# Side-chain swaps in a minibinder against a Nitrospirota B12-binding protein

A histidine, polar and able to hydrogen bond, stands out among the valine and isoleucines that surround it on the target's first helix. The target is a B12-binding domain-containing protein from Nitrospirota, possibly a single domain of it, and the binder is a 63-residue design with two helices. All structures and binding effects reported here come from prediction, not from measurement.

Target sequence: MAIEHYVTKHIQQKIFSAMNQLPVAEFGAKVVVACPPGEEHDIAALTVAYRCRVRGCRVYYLGANVPVASLANLCGKVEPDLTILSFPLALSDDKATELVQALANEVSPASNLAVGGHGAIAMRDLFVKYNITVLEDFAELDHKLDRLMRQSSSRA

Starting binder sequence: MSRREEIIEEIELLLQRLMKLFEELLSRAESPSSEEEVEELLEEFDEEADKILDAIFRMMKRR

Co-folded model of the target and the binder:
């Protein structure tokens, strides 16, 4: 598995570098992107961040394994228009319930929260129970970002 | 279709190609391989990824 870690790091560095070279819209919507606690595989989250940057969003990419309290604190400071958590893998039932309850209690009040990735789809019923939006695919993400960007630009 | 909409659609196709490239790289990296084989794989990946990323960048500047 050391080789997979090495290749994963290479991909992460390339995406991150490319994302930082993209122009940012003057009035772009603010989007926070992160992986939840316990999730160390952040290629999907970084790809989501890149997709947001391509659409002109102002992206705050927090990376892997972000504690819920840290995420909530950042949301209070940044006041993002959207916070996206990437779940490439599903959590065990006990860990999933504990995490989703914490997200609903601590993050949802401070930010418009959406989740995505194969793990989020696998845990869909739990997220829905706590009124957390599940983005089923990139088309849903793109539609949500387009709406946010139109709302942001209308203030100009 | 407006020019802006055409540019956005082309960028979306490039993003799809980039994601497919990442998936292929990760799939090929799951097999045991030598250090030399990994470096060759990364060089192949970098060549294709850089073409796609550069195309996205240039299209973003046209908007």
């Amino acid at each position: 598995m050391a080789i997979e870690h090495y290749v994963t790091k290479h991909i992460q560095q390339k995406i991150f570098s490319a994302m930082n070279q993209l122009p940012v819209a003057e009035f772009g919507a603010k989007v926070v992107v992160a992986c939840p606690p316990g999730e160390e595989h952040d290629i999907a989250a970084l790809t989501v961040a890149y997709r947001c940057r391509v659409r002109g969003c102002r992206v705050y990419y927090l990376g892997a394994n972000v504690p819920v309290a840290s995420l909530a604190n950042l949301c209070g400071k940044v006041e993002p228009d959207l916070t996206i958590l990437s779940f490439p893998l599903a959590l065990s039932d006990d860990k999933a319930t504990e995490l989703v309850q914490a997200l609903a209690n601590e993050v949802s009040p401070a930010s418009n929260l959406a989740v995505g990735g194969h793990g989020a789809i696998a845990m869909r019923d739990l997220f829905v129970k706590y009124n957390i939006t599940v983005l089923e695919d990139f088309a849903e993400l793109d539609h949500k970002l387009d709406r946010l960007m139109r709302q942001s630009s209308s203030r100009a | 279709m407006s020019r802006r909409e055409e540019i956005i659609e082309e960028i979306e196709l490039l993003l799809q190609r980039l994601m497919k490239l990442f998936e292929e790289l990760l799939s090929r990296a799951e097999s045991p391989s030598s250090e030399e084989e990994v470096e060759e794989l990364l060089e192949e990946f970098d060549e294709e990824a850089d073409k796609i990323l550069d195309a996205i960048f240039r299209m973003m500047k046209r908007r």

That histidine is target His10. The site runs from target Ile3 to Leu22 and continues over a helical stretch from Ile43 to Arg55, with Phe138 and Asp142 nearby. Every swap is in the binder, and each mutant is built on and compared with the current lead, initially the starting design.

## p.Glu30Asn

When p.Glu30Asn is modeled, the complex is about as stable as before. Binder Glu30, on helix 1, rests against the like-charged target Glu4. Asparagine removes that charge, but the mutant's pose is uncertain, so its contacts cannot be read. The lead is unchanged.

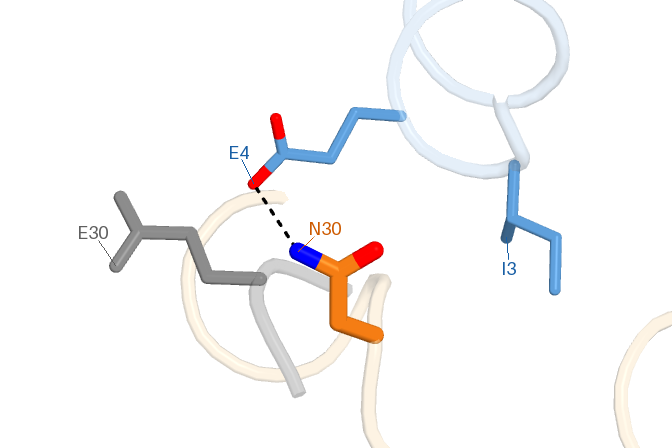
The p.Glu30Asn swap beside target Ile3 and Glu4, with the old side chain gray, the new one orange and target residues blue. Each close-up shows one of several predicted models, with close polar atoms joined by dashes; only those that persist from model to model count as bonds in the text.

## p.Leu53Tyr + p.Phe57His

Predicted affinity for p.Leu53Tyr + p.Phe57His goes down. On binder helix 2, Leu53 fits against target Lys14, Ala18 and Tyr50, while Phe57 only grazes target Gln21 and Leu22. The mutant has no reliable pose, and this pair alone cannot show which swap is responsible. It is dropped.

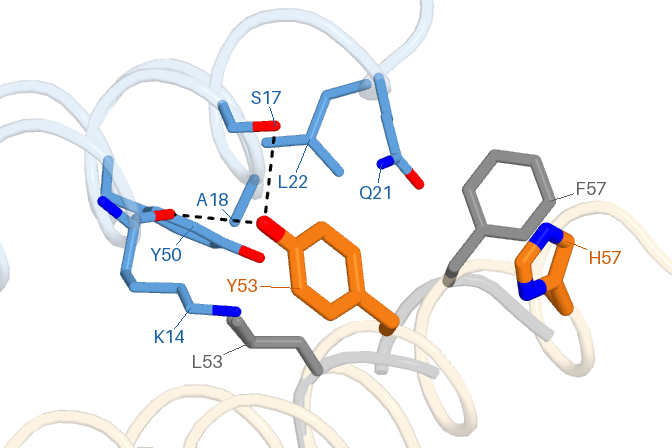
The p.Leu53Tyr + p.Phe57His swaps near target Lys14, Ala18, Gln21, Leu22 and Tyr50.

## p.Phe22Leu + p.Leu26Ile

The p.Phe22Leu + p.Leu26Ile mutant is a weaker predicted binder than the current lead. On binder helix 1, Phe22 covers target Ile11 and Ile15, and Leu26 meets target Ile11 and Ile43. Both replacements are hydrophobic, so losing the ring or moving the branch point may spoil the fit, although the pose is too uncertain to tell. Neither is kept.

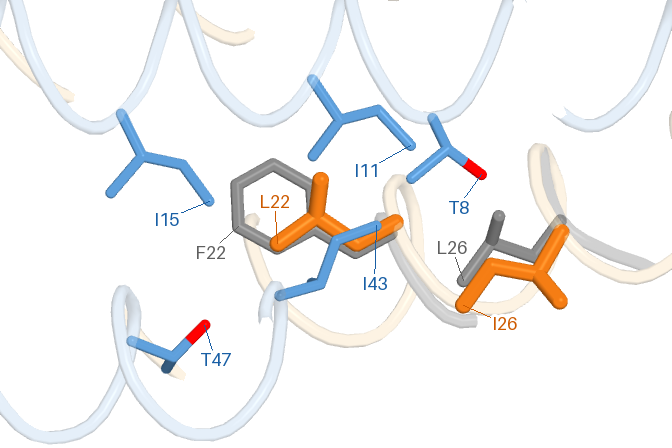
The p.Phe22Leu + p.Leu26Ile mutant overlaid on the earlier design's pose, with target Ile11, Ile15 and Ile43.

## p.Phe57His

The target is predicted to associate more readily with p.Phe57His than with the current lead. Where phenylalanine made only glancing contact, binder His57 settles against target Ala18 and Leu22 and hydrogen bonds to target Tyr50. Histidine probably suits this spot because it combines a flat ring with polar nitrogens. The result also points to binder Tyr53, perhaps too bulky, as the liability in the earlier pair. This mutant becomes the lead.

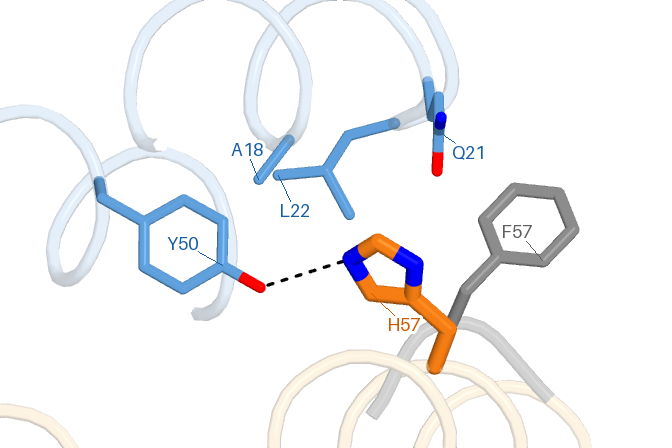
The p.Phe57His swap among target Ala18, Gln21, Leu22 and Tyr50.

## p.Leu26Met + p.Met60Tyr

The predicted consequence of p.Leu26Met + p.Met60Tyr is greatly weakened binding. Binder Leu26 lies on target Ile11 and Ile43, and binder Met60, late in helix 2, bridges target Leu22 and Val54. Reshaping both hydrophobic contacts leaves no dependable pose, and the loss cannot be assigned to either. The lead stands.

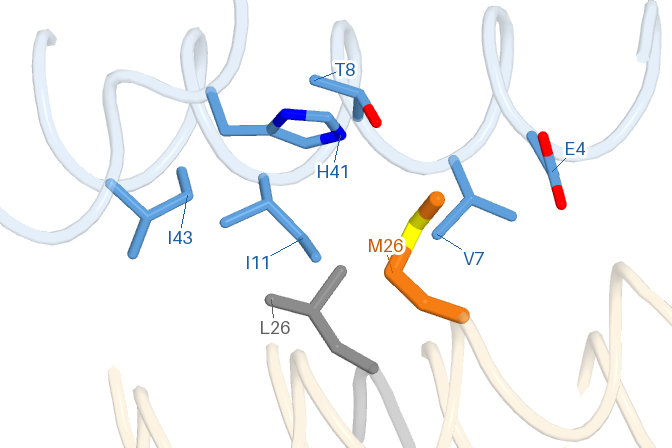
The p.Leu26Met swap near target Val7, Thr8, Ile11 and Ile43.

## p.Leu26Asn + p.Glu30Tyr

With p.Leu26Asn + p.Glu30Tyr installed, the binder is expected to be far inferior. Its placement is unresolved. Binder Glu30 only brushes target Glu4 in this lead, whereas Leu26 sits against target isoleucines that offer an amide no side-chain hydrogen bonds. Asparagine is therefore the likelier cause, though it is not tested alone. Both swaps are discarded.

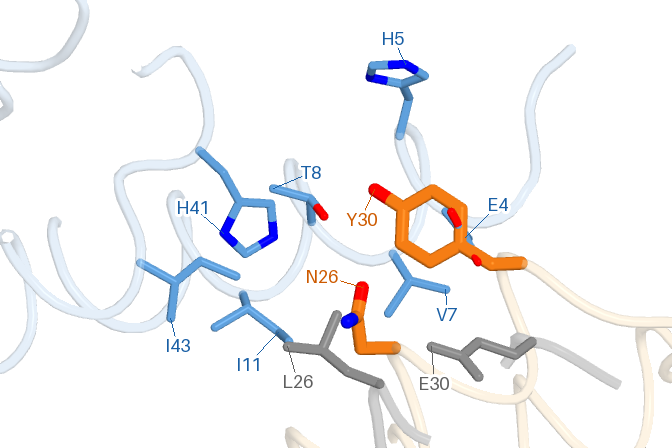
The p.Leu26Asn + p.Glu30Tyr mutant overlaid on the earlier design's pose, with target Glu4, Ile11 and Ile43.

## p.Leu42Asn

When p.Leu42Asn is modeled, the complex is strongly destabilized. Binder Leu42, on helix 2, nestles among target Tyr6, Val7 and His10. The mutant cannot be placed with confidence, but a shorter, polar side chain would plausibly give up this packing and be costly to bury. Leucine stays.

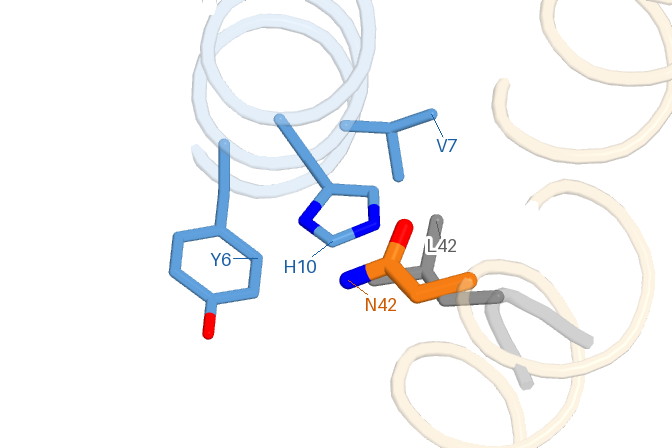
The p.Leu42Asn swap facing target Tyr6, Val7 and His10.

## p.Pro32Ile

Predicted affinity for p.Pro32Ile goes up. In the loop between the binder's helices, proline and isoleucine both make only slight contact with target Ile3. Elsewhere, binder Met19, Leu26 and Leu42 lose contact with target Phe138, Ile43 and Val7, respectively. The contacts do not explain the gain, which might reflect a less constrained loop. The mutant becomes the lead.

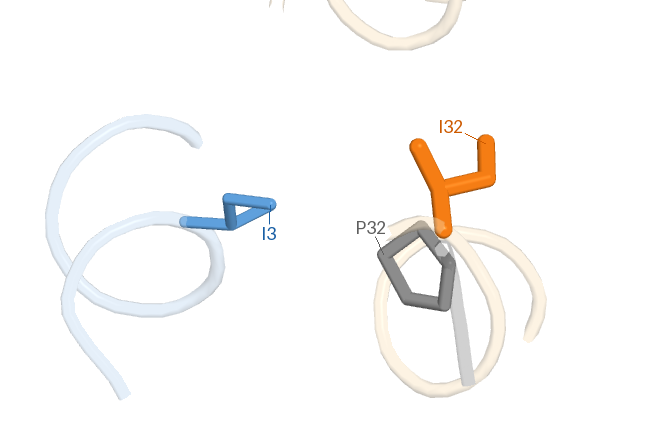
The p.Pro32Ile swap next to target Ile3.

## p.Asp46Val + p.Met60Ala

The p.Asp46Val + p.Met60Ala mutant is a much weaker predicted binder than the current lead. Binder Asp46, on helix 2, hydrogen bonds to target His10 and forms a salt bridge with target Lys14, and valine can do neither. Alanine is probably too short to replace binder Met60 between target Leu22 and Val54. Either loss could matter, and no trustworthy pose emerges. The pair is dropped.

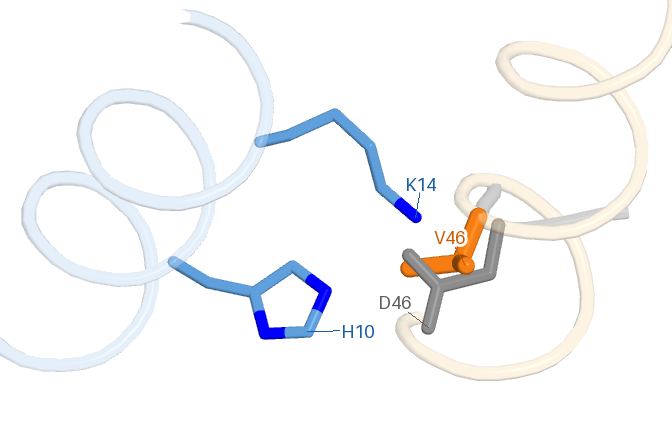
The p.Asp46Val swap overlaid on the earlier design's pose, with target His10 and Lys14.

## p.Glu30Leu

The target is predicted to associate with p.Glu30Leu about as readily as with the current lead. Binder Leu30 leans on target Glu4 and removes the like-charge pairing. As with asparagine, neutralizing this position brings no benefit, so Glu30 remains.

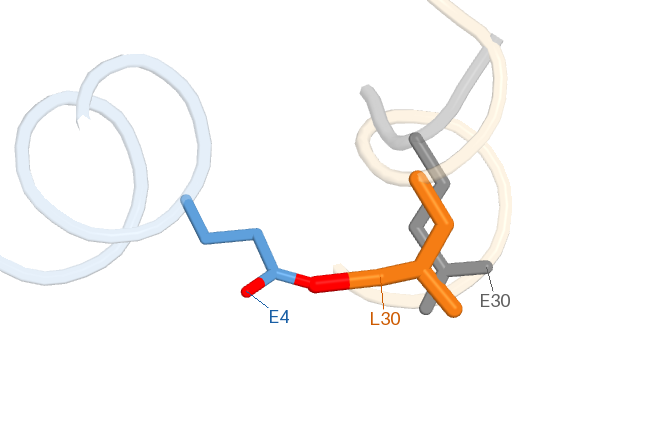
The p.Glu30Leu swap beside target Glu4.

## p.Gln16Asp + p.Met19Trp

The predicted consequence of p.Gln16Asp + p.Met19Trp is strengthened binding. On binder helix 1, Gln16 has no steady partner, whereas Asp16 forms a salt bridge with target Arg51. Binder Met19 rests on target Thr47, but the broad ring of Trp19 also reaches target Ile43, Ala44 and Phe138.

Binder Glu12 gains a backbone hydrogen bond to target Arg51, a salt bridge with Arg55 and contact with Asp142, while binder Asp46 packs less closely on target His10. Charge pairing and fuller hydrophobic coverage may both contribute, and their shares are unknown. Both swaps enter the lead.

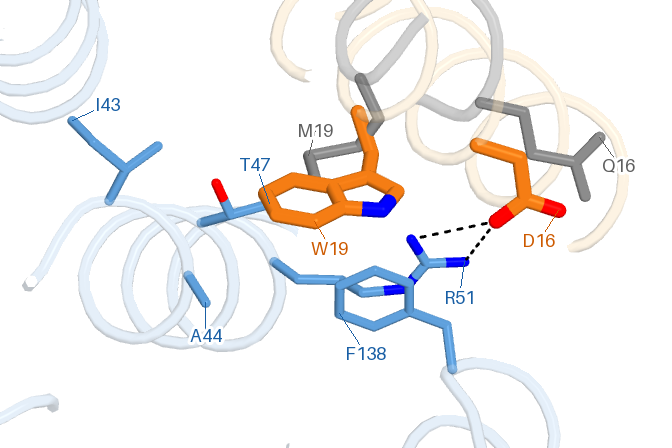
The p.Gln16Asp + p.Met19Trp swaps with target Ile43, Ala44, Thr47, Arg51 and Phe138.

## p.Val38Met

With p.Val38Met installed, the binder is expected to be roughly equivalent. Early in binder helix 2, methionine meets the same target residues as valine, Ile3 and Tyr6. Its extra length finds no new partner, and Val38 is retained.

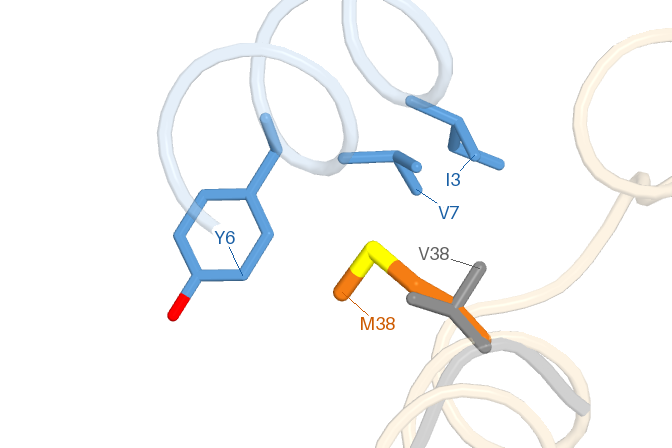
The p.Val38Met swap near target Ile3, Tyr6 and Val7.

## p.Asp16Lys + p.Glu39Met

When p.Asp16Lys + p.Glu39Met is modeled, the complex is destabilized. Binder Lys16 gives up the salt bridge and hardly reaches target Arg51, while Met39, on helix 2, turns a faint contact with target Tyr6 into packing. Binder Ile8 loses contact with target Arg55, and binder Glu12 loses its hydrogen bond to target Arg51 and its packing on Asp142. Charge reversal beside an arginine is the likelier cause, though it is not isolated. The lead stands.

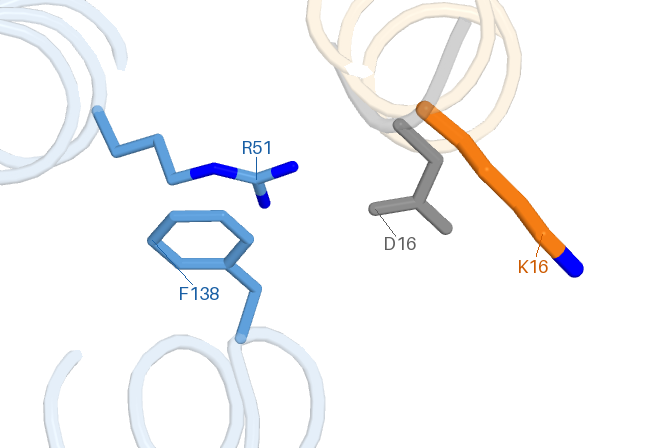
The p.Asp16Lys swap near target Arg51 and Phe138.

## p.Glu12Asp + p.Leu18Arg

Predicted affinity for p.Glu12Asp + p.Leu18Arg goes down. On binder helix 1, the shorter Asp12 keeps the salt bridge with target Arg55 but loses the backbone hydrogen bond to Arg51 and the packing on Asp142. Binder Leu18 lies against target Tyr50, whereas Arg18 only skims target Lys14 and Ala18.

Helix 2 contacts also change: binder Asp46 and His57 gain some, while Phe45 and Leu53 lose some. Reduced packing around target Tyr50 may contribute, but the swaps cannot be separated. Neither is kept.

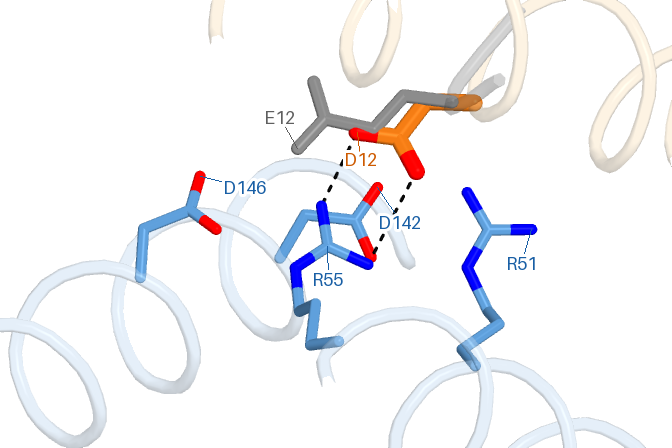
The p.Glu12Asp swap among target Arg51, Arg55, Asp142 and Asp146.

## p.Ser34Arg + p.Ile56Val

The p.Ser34Arg + p.Ile56Val mutant is little different from the current lead in predicted binding. In the binder loop, Ser34 grazes target Ile3 and Arg34 finds no lasting partner. On helix 2, Val56 preserves the contact of Ile56 with target Val54. Binder His57 picks up a hydrogen bond and packing with target Gln21 without evident net benefit. The lead is unchanged.

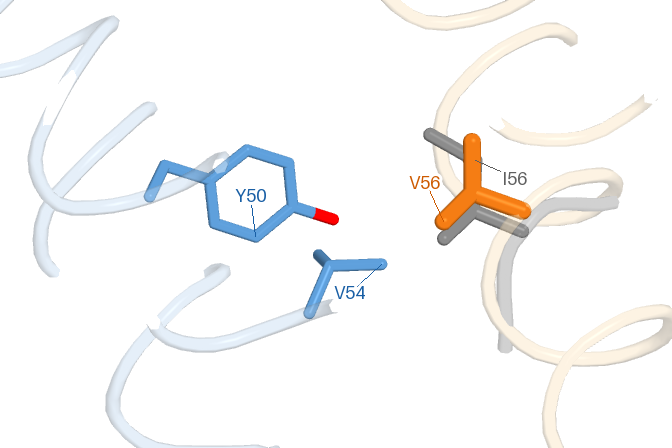
The p.Ile56Val swap near target Tyr50 and Val54.

## p.Leu15Gln + p.Leu25Thr

The target is predicted to associate more readily with p.Leu15Gln + p.Leu25Thr than with the current lead. On binder helix 1, Gln15 keeps leucine's contacts with target Arg51 and Val54 but not Tyr50. Binder Thr25 keeps target Ile11 but not Val7.

Elsewhere, binder Phe22 gains target Ile43 and binder Leu26 gains target Thr8. Binder Glu12 loses its salt bridge with target Arg55, which binder Arg4 now approaches despite their like charges. These mixed changes do not clearly explain the gain, although helix 1 may seat somewhat differently. Both swaps are carried forward.

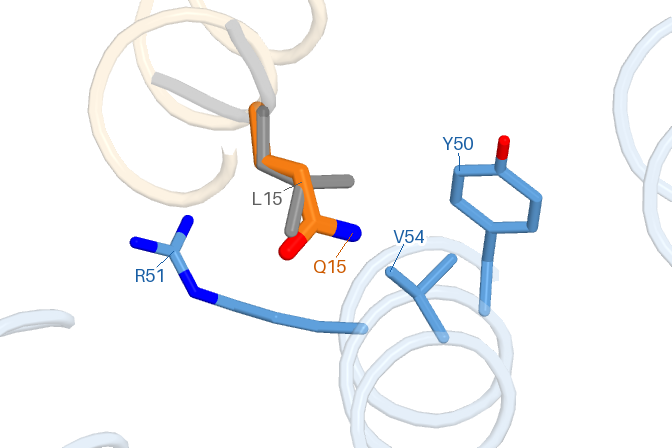
The p.Leu15Gln swap with target Tyr50, Arg51 and Val54.

## p.Ala29Gly + p.Glu30Arg

The predicted consequence of p.Ala29Gly + p.Glu30Arg is essentially preserved binding. Binder Ala29 sits on target Val7, while glycine, lacking the methyl group, only brushes target Ile3 and Val7. Binder Arg30 rests on target Glu4 without forming a salt bridge. Small opposing effects could cancel, or both swaps could be neutral. The pair is not adopted.

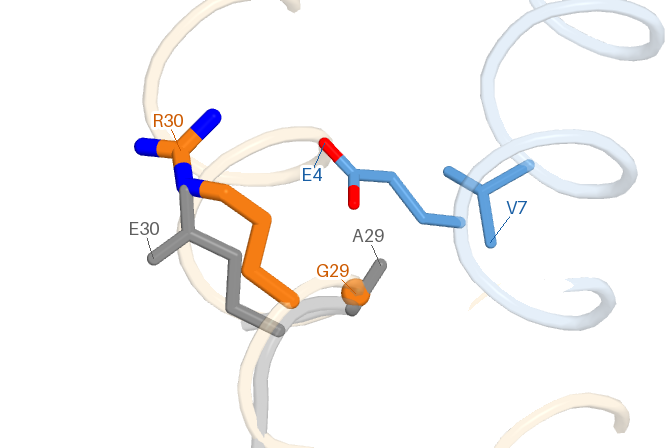
The p.Ala29Gly + p.Glu30Arg swaps near target Glu4 and Val7.

## p.Glu30Lys

With p.Glu30Lys installed, the binder is expected to be about equivalent. Binder Lys30 touches target Glu4 but, like arginine, forms no salt bridge. Acidic, neutral and basic residues perform alike here, perhaps because water screens the charges. Glu30 stays.

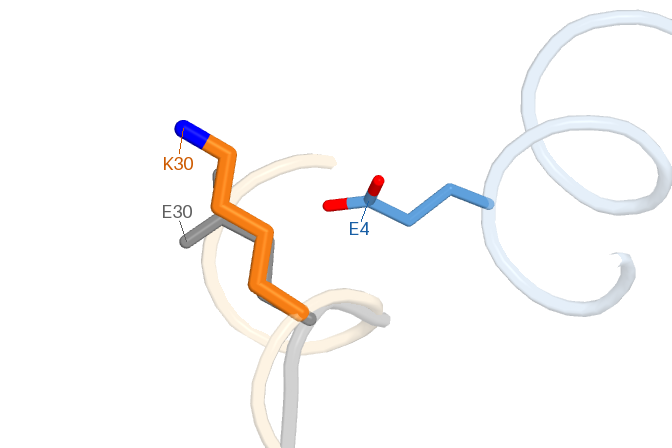
The p.Glu30Lys swap beside target Glu4.

## Final design

The best design carries p.Leu15Gln + p.Gln16Asp + p.Met19Trp + p.Leu25Thr + p.Pro32Ile + p.Phe57His. It is predicted to bind far better than the starting design, and its modeled interface is confident. In this model binder Ile32 packs against target Ile3, while the earlier contacts of binder His57 are no longer evident.

Final binder sequence: MSRREEIIEEIELLQDRLWKLFEETLSRAESISSEEEVEELLEEFDEEADKILDAIHRMMKRR

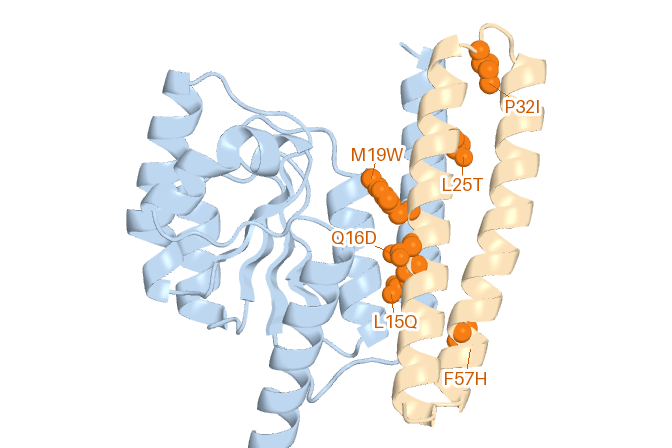
The whole final complex, with the target pale blue, the binder pale orange and side chains that differ from the start as orange spheres.

## What this target wants from a binder

The predictions favor well-fitted hydrophobic side chains along the target's helices. Binder Leu42, against target Tyr6, Val7 and His10, has the most direct support. Binder Trp19 covers the patch from target Ile43 to Thr47 together with Phe138, and binder Phe22 and Leu26 cover the target's isoleucines. Binder Phe45, Leu53 and Met60 continue the packing from target His10 to Leu22 and Val54.

The favored polar pattern places acids opposite the target's basic residues: binder Asp16 at target Arg51, binder Asp46 at target His10 and Lys14, and binder Asp50 at target Lys14. Binder Glu12 adds a backbone hydrogen bond to target Arg51. Single swaps favor histidine over phenylalanine at binder position 57 and isoleucine over proline at 32, while Gln15 and Thr25 are supported only together.

The predictions argue against asparagine at binder position 42. On evidence from paired swaps, they also discourage replacing binder Leu26 or Met60, enlarging Leu53, removing the acid at 16 or 46, and combining Asp12 with Arg18. Binder positions 30, 34, 38 and 56 appear tolerant, and matching the charge of target Glu4 with a basic residue brings no predicted gain.